A binder for this site has to cover exposed aromatic and aliphatic side chains while also accommodating loop backbone and scattered arginines, whose polar groups are costly to take out of water. The site belongs to a DSBA-like thioredoxin domain-containing protein from Actinomycetes. Every structure and outcome here was computed, so each verdict reflects a modelled interface and not a binding experiment.

Target sequence: MDPEQSLVIYADFGSPACLAASARADALVAAGVRVDWRAIEPDPRLPVGGVRMSAAEREALERELEVVAGLLVPGEELPRSVPAFRPNARGPVAGYAEAYGAGVADDVRRLLFSAYWSRGLDIGSTEVLRRLLAGPVLRGHATSVPLSDFGLAVSPSRGPITMDAFRRIRDWSARWRSLNAAPLPLLVVDGSLPVAGETALRRLEKEMNRAGATPQPALPDPGRYPLVPDPPALPWASANGGPWRHAYMVGA

Starting binder: SEERRRKKRELELRLVILIIFVGETIREIREKGRLSPEEREEFIDYLEHLEQATEELLREMKAHGDFSEEVLQIVRDLLREVRDEIRRLRRQ

Predicted starting complex, target first:
């Protein structure tokens, strides 16, 4: 087994197969395998506010979940039901890309899957993302990155993201498209042809066996991430004649 | 009404962040001086992202209806600044 071997996984937070891949990524990481998770917005045409699923759409997603459940190994499990709402994926992808740069990618990946699949939260909502993501960034790692100063909890789906996160999203999307925009999850293992969907899940099982990795439930106990309160109205805006004056005058 | 106030605070925060990111981006461009063709294209793409975010903010603030003309003019001025920088980079 070669712990230096890297696995690259392109994935969507709204996909049952990607949820299962996330559990397998956790098992592999715990066994010392490097896993590079790259978030994809597979349907950029979804409304910014997301959509409530029809009964037929929910049934289709439930059938996908059942197919994936048939690919599980002992020790793995998936949720029994699906959320009622399909969020816009831009926000979660942006939030994950910011977390990737802050060194908390794995924590945020798990949190976003849990928020959607276990808690039924609208992870496309800027308010939800602010409340979910600020805690891990502030408590976890390089808290001196600009993200914490300007609020990772700020509007990744409707407002600006950092240049570094913007570059990551672009690079991940471009690379996924260069691989024929294959169905997700898309797994790239060094020296092998890319594999997608159910085949990617089977390949991840094989890599777990090679690494001696212990299977994990797809939604482990998320723990308790304290939600950071929304920032108050900007105090310097009223005291200094407007936010543009403060930002330009203070510098950095 | 409470939901309306929350939305207003969100829009105000987005304005502050846009002002900061536009300013930081322009400062970085000026500090680097000469840009490679690849660097220039990346800055243009990012400035276009900031332009789109500023356009969306202006539209949402207008739809919300509880922003003074002074605030709306700040957003228009920011948008002009971003567009001017994009044009400057494209000439190089």
């Amino acid at each position: 087994m070669d712990p230096e071997q890297s696995l690259v996984i392109y994935a969507d937070f709204g996909s049952p197969a990607c949820l299962a891949a996330s559990a397998r990524a956790d098992a592999l990481v715990a066994a010392g395998v490097r896993v590079d998770w790259r978030a994809i917005e597979p349907d950029p045409r979804l409304p910014v506010g997301g959509v409530r699923m029809s009964a037929a759409e929910r049934e289709a997603l439930e059938r996908e979940l059942e197919v994936v459940a048939g690919l599980l190994v002992p020790g793995e499990e998936l949720p029994r039901s699906v959320p009622a709402f399909r969020p816009n994926a831009r926000g979660p992808v942006a939030g994950y890309a910011e977390a990737y740069g802050a060194g908390v990618a794995d924590d945020v990946r798990r949190l976003l899957f849990s928020a959607y699949w276990s808690r039924g939260l609208d992870i496309g909502s800027t308010e939800v993302l602010r409340r979910l993501l600020a805690g891990p960034v502030l408590r976890g790692h390089a808290t001196s990155v600009p993200l914490s100063d300007f609020g990772l909890a700020v509007s990744p789906s409707r407002g600006p993201i950092t240049m570094d996160a913007f570059r990551r999203i672009r690079d991940w999307s471009a690379r996924w498209r260069s691989l024929n925009a294959a169905p997700l999850p898309l797994l790239v293992v060094d020296g092998s042809l890319p594999v997608a969907g159910e085949t990617a899940l089977r390949r991840l099982e094989k890599e777990m066996n090679r690494a001696g990795a212990t299977p994990q439930p797809a939604l482990p106990d998320p723990g308790r991430y304290p939600l950071v309160p929304d920032p108050p109205a900007l105090p310097w805006a009223s005291a200094n004649g407007g936010p543009w004056r403060h930002a330009y005058m203070v510098g950095a | 009404s409470e939901e309306r106030r929350r939305k207003k605070r969100e829009l105000e925060l987005r304005l502050v962040i846009l002002i900061i990111f536009v300013g930081e981006t322009i400062r970085e461009i000026r500090e680097k001086g000469r840009l490679s063709p690849e660097e220039r294209e990346e800055f243009i793409d990012y400035l276009e992202h900031l332009e789109q975010a500023t356009e969306e903010l202006l539209r949402e603030m207008k739809a919300h209806g509880d922003f003074s003309e002074e605030v709306l003019q700040i957003v228009r001025d920011l948008l002009r600044e971003v567009r001017d920088e994009i044009r400057r980079l494209r000439r190089q």

The binder had 92 residues in three helices, and any residue numbered above 100 belongs to the target. Helix 1 reached from the target's P160 to its W236 and W244, helix 2 lay along the target's G159 to R170, and helix 3 touched W244. In each round, a script made one or more swaps in the running best, initially the starting binder.

## Round 1: V16->A

For the binder in complex with the target, V16->A was predicted to be an affinity-neutral change. In helix 1, the valine had rested against the target's L234 and W236, whereas alanine met W244 instead. One nonpolar contact may have compensated for the others. The swap was not kept.

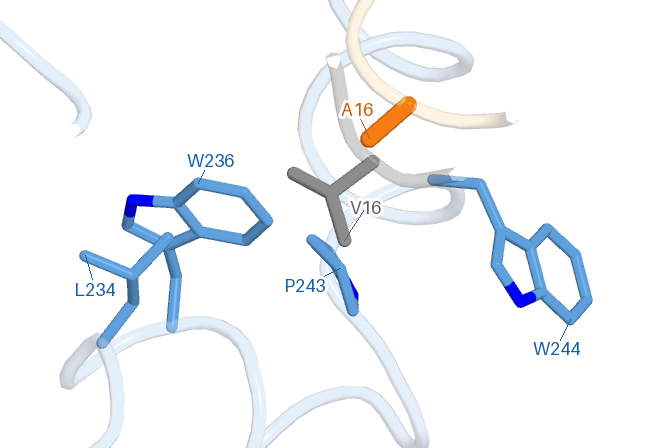
V16->A near the target's L234, W236 and W244, with the old side chain in gray, the new one in orange and target residues in blue. Dashes in these pictures mark polar contacts in a single prediction; the description keeps to bonds found in a majority of the models.

## Round 2: V16->E

Taken on its own, V16->E appeared binding-neutral in the prediction. Glutamate also gave up the target's L234 and W236, lying against W244 and hydrogen bonding to it. Since both a methyl group and a carboxylate were tolerated, this position was probably not a tight hydrophobic pocket. Valine stayed.

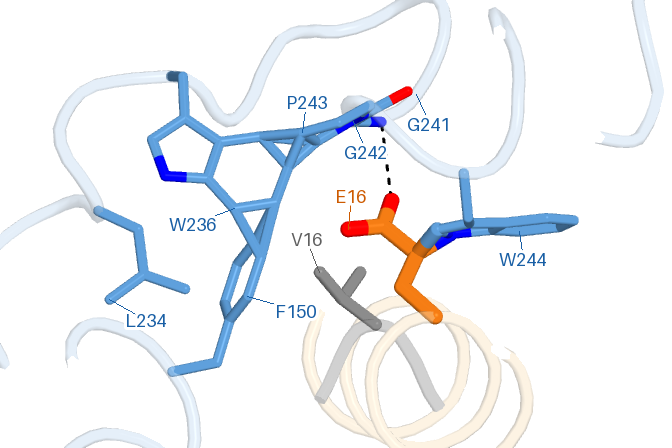
V16->E beside the target's L234, W236 and W244.

## Round 3: L13->E

With L13->E in the binder, the complex was predicted to be more stable. This helix 1 leucine had only grazed the target's P231 and L234, while glutamate settled against L152 and L234. Its methylenes could plausibly supply packing while its charged tip stayed solvated. A salt bridge to the target's R130 appeared in later models, though not in this one. The variant became the running best.

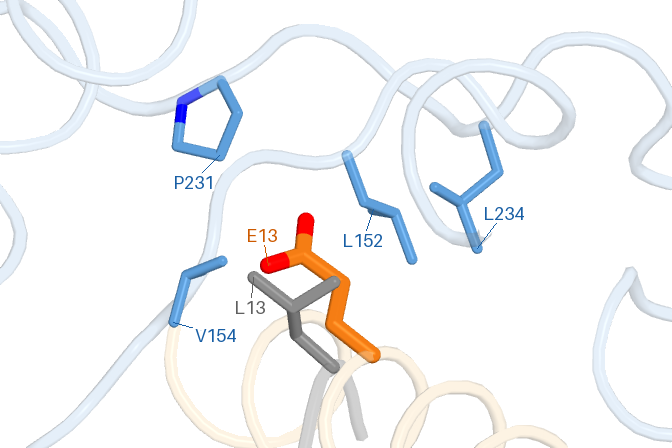
L13->E among the target's L152, V154, P231 and L234.

## Round 4: E42->D/Y46->W/I74->W

The E42->D/Y46->W/I74->W variant was predicted to have lower affinity. In helix 2, D42 kept the salt bridge to the target's R167 and added R170. W46 still covered T162, M163 and F166, but lacked the tyrosine's hydrogen bonds to the backbone of I161 and M163. In helix 3, W74 met the target's P243 in place of W244.

Elsewhere, the binder's H49 lost its hydrogen bond to I161 and E13 left L152, while E24 gained contact with P146. The lost backbone bonds offered a plausible explanation, although no swap was isolated. All three were discarded.

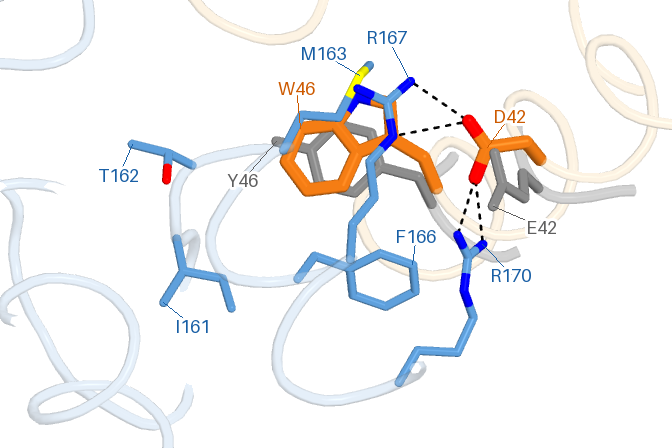
Y46->W and E42->D against the target's I161, T162, M163, F166, R167 and R170.

## Round 5: L18->A/G23->N/D45->N

Taken together, L18->A/G23->N/D45->N appeared to favor binding in the model. In helix 1, alanine only brushed the target's P160, where leucine had packed, and N23 just reached A247, where glycine had made no lasting contact. In helix 2, N45 stayed against the target's F166 but gave up the aspartate's packing and salt bridge with R170.

These contacts did not explain the gain. Less crowding near P160, or a neutral group beside F166, might have helped, but neither was tested alone. The three swaps were carried forward in the new running best.

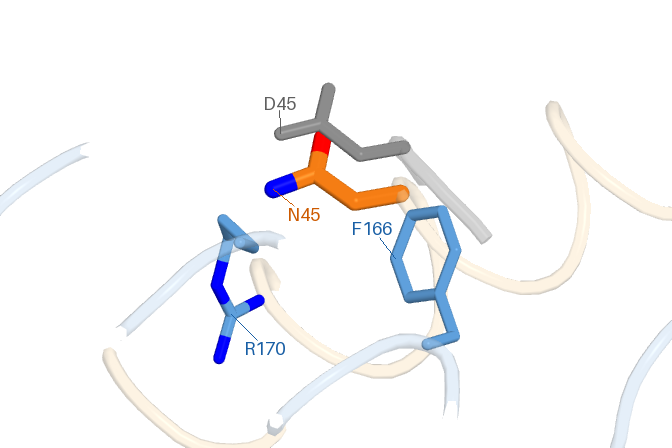
D45->N next to the target's F166 and R170.

## Round 6: I74->M

Given I74->M, the complex was expected to be about as stable as before. The helix 3 isoleucine now lay against the target's Y248, and methionine found no consistent partner. That contact apparently contributed little, and the running best was unchanged.

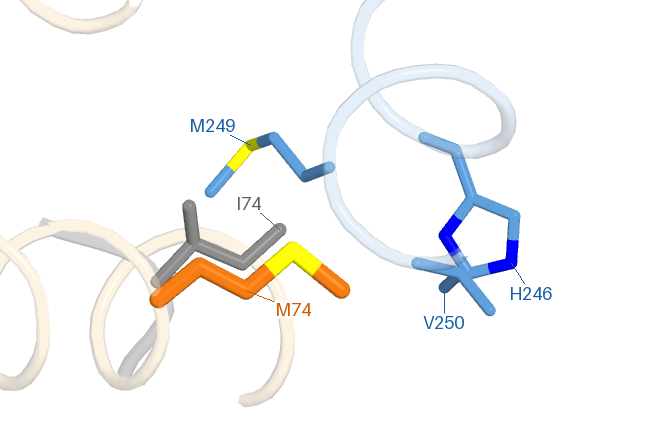
I74->M near the target's H246, M249 and V250, with the old binder laid onto the new pose.

## Round 7: F21->Y

In the modelled complex, F21->Y was an affinity-neutral change. Either ring, projecting from helix 1, covered the target's P160, I161 and T162, although the binder's E56 lost its packing against R158. The added hydroxyl seemed to fit without finding a useful partner. Phenylalanine was retained.

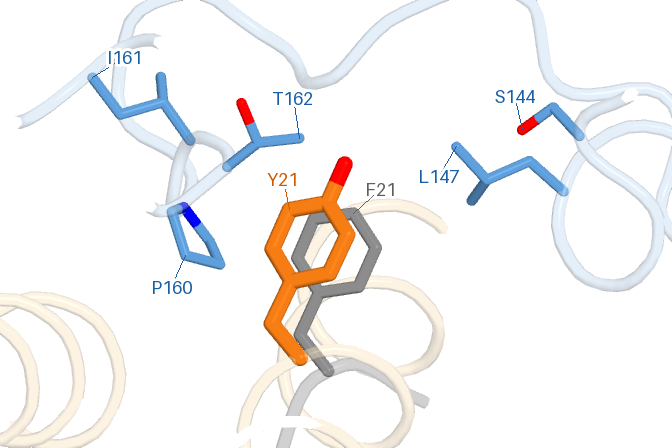
F21->Y beside the target's S144, L147, P160, I161 and T162.

## Round 8: Y46->F

By itself, Y46->F appeared to disfavor binding strongly in the prediction. Phenylalanine still lay against the target's T162, M163 and F166, and also against I161, but the hydrogen bonds to the backbone of I161 and M163 were gone.

This was a clean comparison, because only the hydroxyl had been removed. A tyrosine hydroxyl can both donate and accept hydrogen bonds, so the ring without it probably covered backbone groups while leaving them unsatisfied. Y46 stayed.

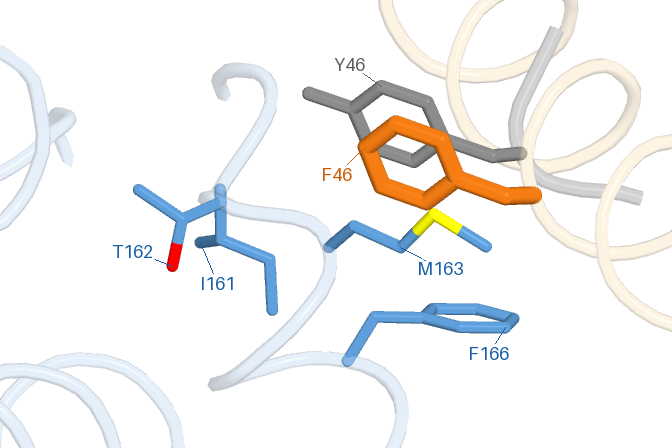
Y46->F against the target's I161, T162, M163 and F166.

## Round 9: R9->I/F43->M/E60->D

A binder carrying R9->I/F43->M/E60->D was predicted to form a complex about as stable as the running best. I9 in helix 1 lost the salt bridge to the target's D230, and the shorter D60 in helix 2 lost the one to R158. M43, also in helix 2, kept phenylalanine's contact with the target's M163.

The pose shifted, bringing the binder's E10 against R158 and letting E13 pair with R158 and touch F150. Meanwhile R14 moved away from the like-charged R158, I17 left L152 and I20 left P146. Gains and losses may have cancelled, and the swaps were dropped.

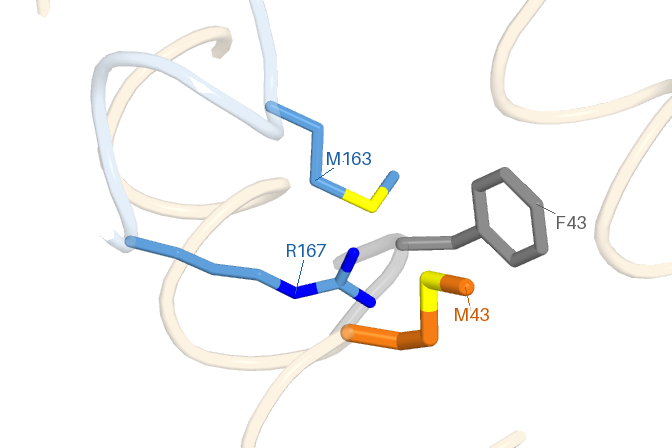
F43->M near the target's M163 and R167.

## Round 10: H49->Y/E56->R/I74->V

For the complex, H49->Y/E56->R/I74->V amounted to no real change in predicted affinity. In helix 2, Y49 reproduced the histidine's packing with the target's P160, I161 and F166 and its hydrogen bond to the I161 backbone. Further along that helix, R56 gave up glutamate's salt bridge and hardly reached R158. V74 touched the target's W244 as well as Y248.

The binder's E60 also lost its pairing with R158, and R14 moved from R158 to S157. Ion pairs with this arginine therefore looked dispensable, at least in this combination. Nothing was carried forward.

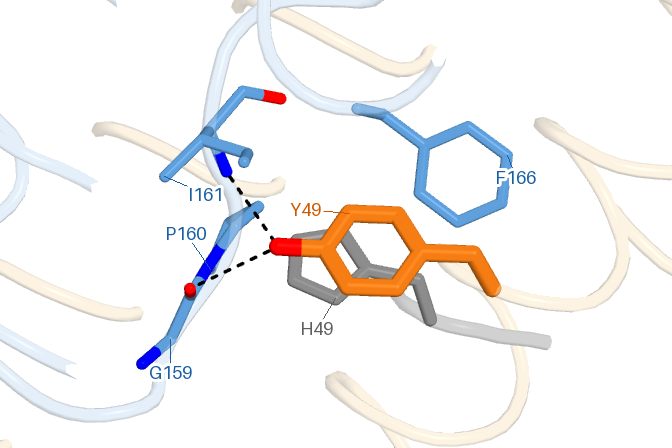
H49->Y against the target's G159, P160, I161 and F166.

## Round 11: F21->W/F43->W/E60->R

As a group, F21->W/F43->W/E60->R appeared to weaken predicted binding greatly. W21 kept the phenylalanine's contacts, added the target's S144 and L147, and hydrogen bonded to the I161 backbone. W43 stayed on M163, while R60 lost the salt bridge to R158. The binder's R14 moved away from R158 and bonded to T126, and E56 lost its packing with R158.

The contacts gave no clear reason for so large a drop, especially as the E60 bridge had been lost before without harm. The bulky indoles may have strained the fit, or the new arginine may have been repelled by R158. The set was rejected.

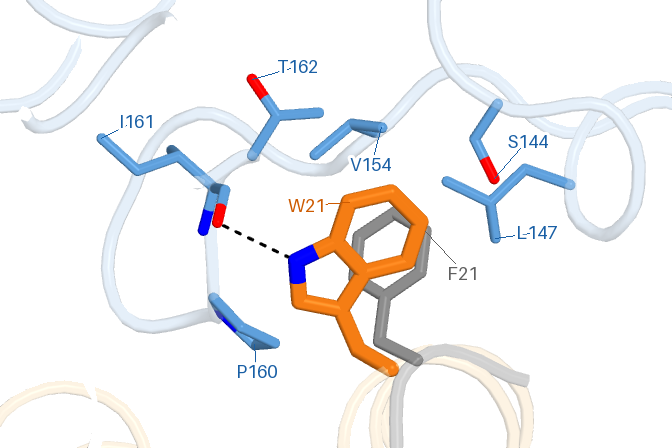
F21->W among the target's S144, L147, P160, I161 and T162.

## Round 12: Y46->N

With Y46->N, the complex was expected to be far less stable. The binder could no longer be placed reliably, so no new contacts could be read. Asparagine can hydrogen bond, but it probably lacked the reach to meet the target's I161 and M163 backbone, as well as a ring to cover F166. Tyrosine was again retained.

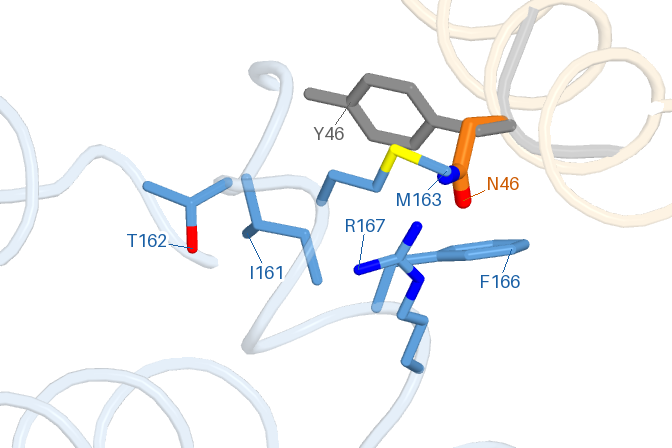
Y46->N near the target's I161, T162, M163 and F166, with the variant laid onto the earlier design's pose.

## Round 13: E24->M/H49->K/I74->W

The E24->M/H49->K/I74->W variant was predicted to suffer a large loss of affinity, and its pose was uncertain. Beforehand, E24 in helix 1 had only skimmed the target's P146, I74 had touched Y248, and H49 had both covered and hydrogen bonded to the loop around I161.

Putting a flexible cation in place of that ring, on a target face carrying arginines, was a plausible cause. However, W74 had also been in the weaker variant of round 4, so the blame could not be assigned. None of the swaps was kept.

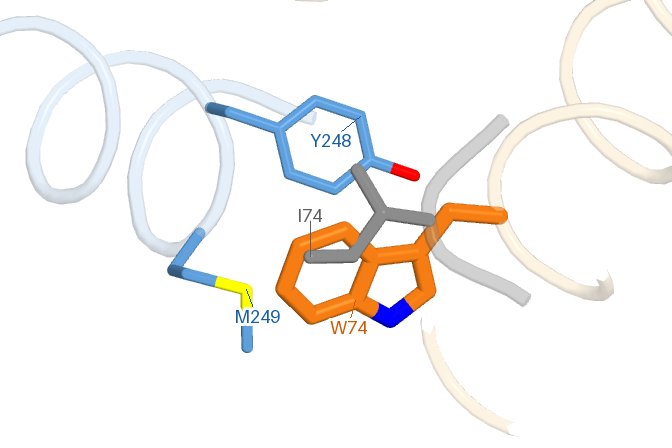
I74->W beside the target's Y248 and M249.

## Round 14: R6->M/V16->N/H49->Y

Taken as a set, R6->M/V16->N/H49->Y appeared binding-neutral in the model. M6, early in helix 1, lost the arginine's contact with the target's E127. N16 kept W236 and W244, added G242 and P243, and hydrogen bonded to the backbone of G241 and W244. Y49 again preserved the histidine's interactions.

The pose shifted, and the binder's A53 and E56 lost their packing with P160 and R158, respectively. The new hydrogen bonds brought no net gain, perhaps because they merely replaced bonds to water. The running best stood.

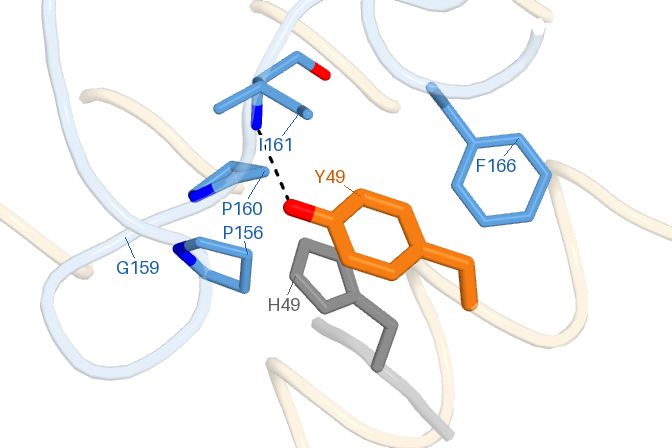
H49->Y near the target's P156, G159, P160, I161 and F166.

## Round 15: I17->F/Y46->T/H49->I

Once the binder acquired I17->F/Y46->T/H49->I, the predicted complex was much less stable, with no trustworthy pose. I17 in helix 1 had sat among the target's L147, L152 and P160, where a phenyl ring might have been too large. T46 and I49 replaced the rings that had bonded to the I161 backbone with short, branched side chains. Losing Y46 could have been enough, given rounds 8 and 12, so little could be concluded about the other swaps. All were discarded.

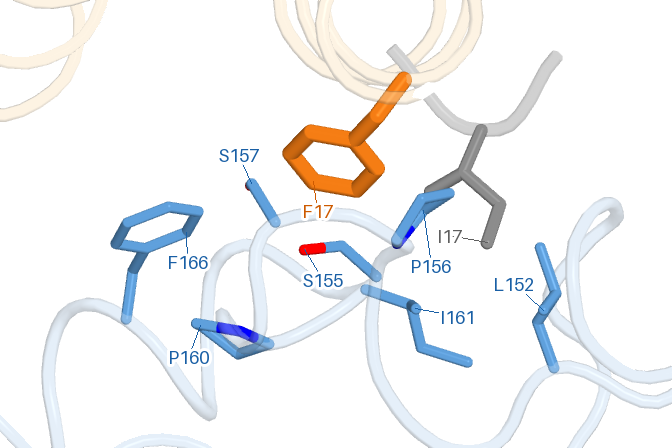
I17->F among the target's L152, S155, P160 and I161.

## Round 16: R6->D

For the bound pair, R6->D was computed to be an affinity-neutral change. Arginine had lain against the target's E127, and aspartate put a like charge near it. The binder's I17 also left L152, E56 lost its packing with R158, and R14 moved away from R158. Tolerance of a charge reversal suggested a solvent-exposed position where water screened the repulsion. R6 remained.

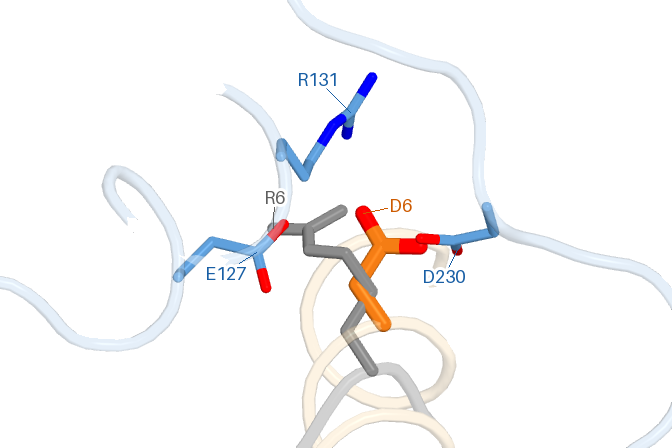
R6->D near the target's E127, R131 and D230.

## Round 17: R9->K/E13->Y/A18->L

In combination, R9->K/E13->Y/A18->L appeared to disfavor binding sharply in the prediction. K9 lost the salt bridge to the target's D230. Y13 gave up glutamate's bridge to R130 and its contact with L152, turning to P231, L234 and the backbone carbonyl region of P232, where it formed a hydrogen bond. L18 regained its packing against P160. The binder's I17 left L152, and R14 left R158.

The D230 bridge had been lost harmlessly in round 9, which made the changes at 13 and 18 likelier causes, although neither was isolated. Both altered positions changed in earlier gains, and the set was not kept.

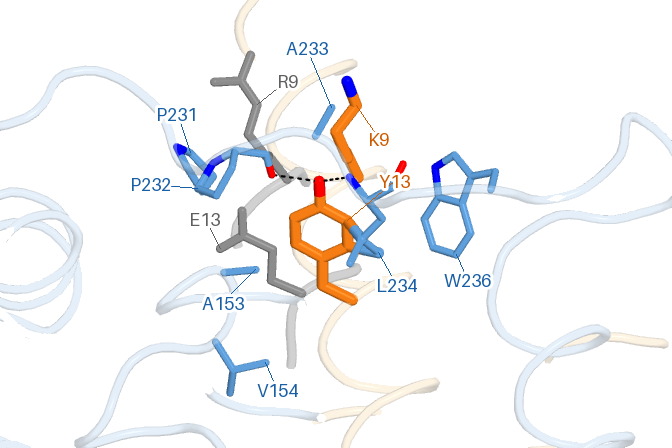
E13->Y and R9->K near the target's V154, P231, P232 and L234.

## What the target asks of a binder

The best design overall came from round 5 and carried L13->E/L18->A/G23->N/D45->N. Its predicted binding was far better than that of the starting binder, and its interface was modelled with confidence.

Final binder: SEERRRKKRELEERLVIAIIFVNETIREIREKGRLSPEEREEFINYLEHLEQATEELLREMKAHGDFSEEVLQIVRDLLREVRDEIRRLRRQ

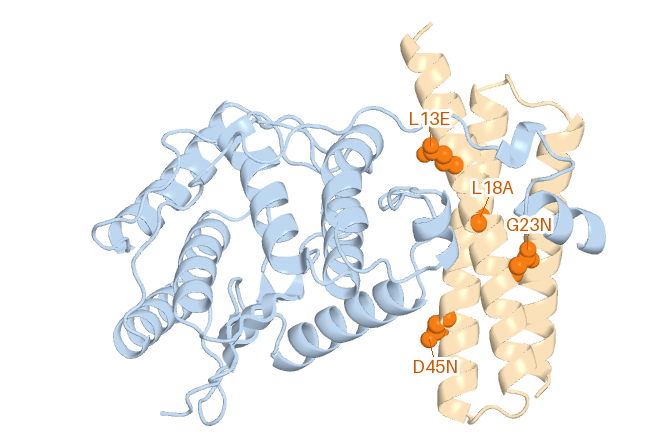
The whole final complex, with the target in pale blue, the binder in pale orange and the side chains that differ from the start as orange spheres.

Above all, the predictions favored a binder that covered the target's P160 to F166 stretch while satisfying its backbone. Binder position 46 called for tyrosine, apparently for both its ring and its hydroxyl. Position 49 accepted histidine or tyrosine, each a ring able to hydrogen bond to I161. Phenylalanine or tyrosine at 21 and isoleucine at 17 supplied the surrounding packing, with phenylalanine or methionine at 43 against the target's M163.

Glutamate was favored over leucine at binder position 13, near the target's L152 and R130, while A18, N23 and N45 were supported only as a group. Positions 6 and 16 were permissive, 74 tolerated modest nonpolar side chains, and salt bridges to the target's D230 and R158 looked expendable.

The predictions argued most clearly against replacing Y46. More tentatively, because the swaps came in combinations, they disfavored losing the polar ring at 49, placing tyrosine at 13, or introducing tryptophan at 21, 43 or 74. Extra contacts alone were a poor guide to predicted affinity at this site.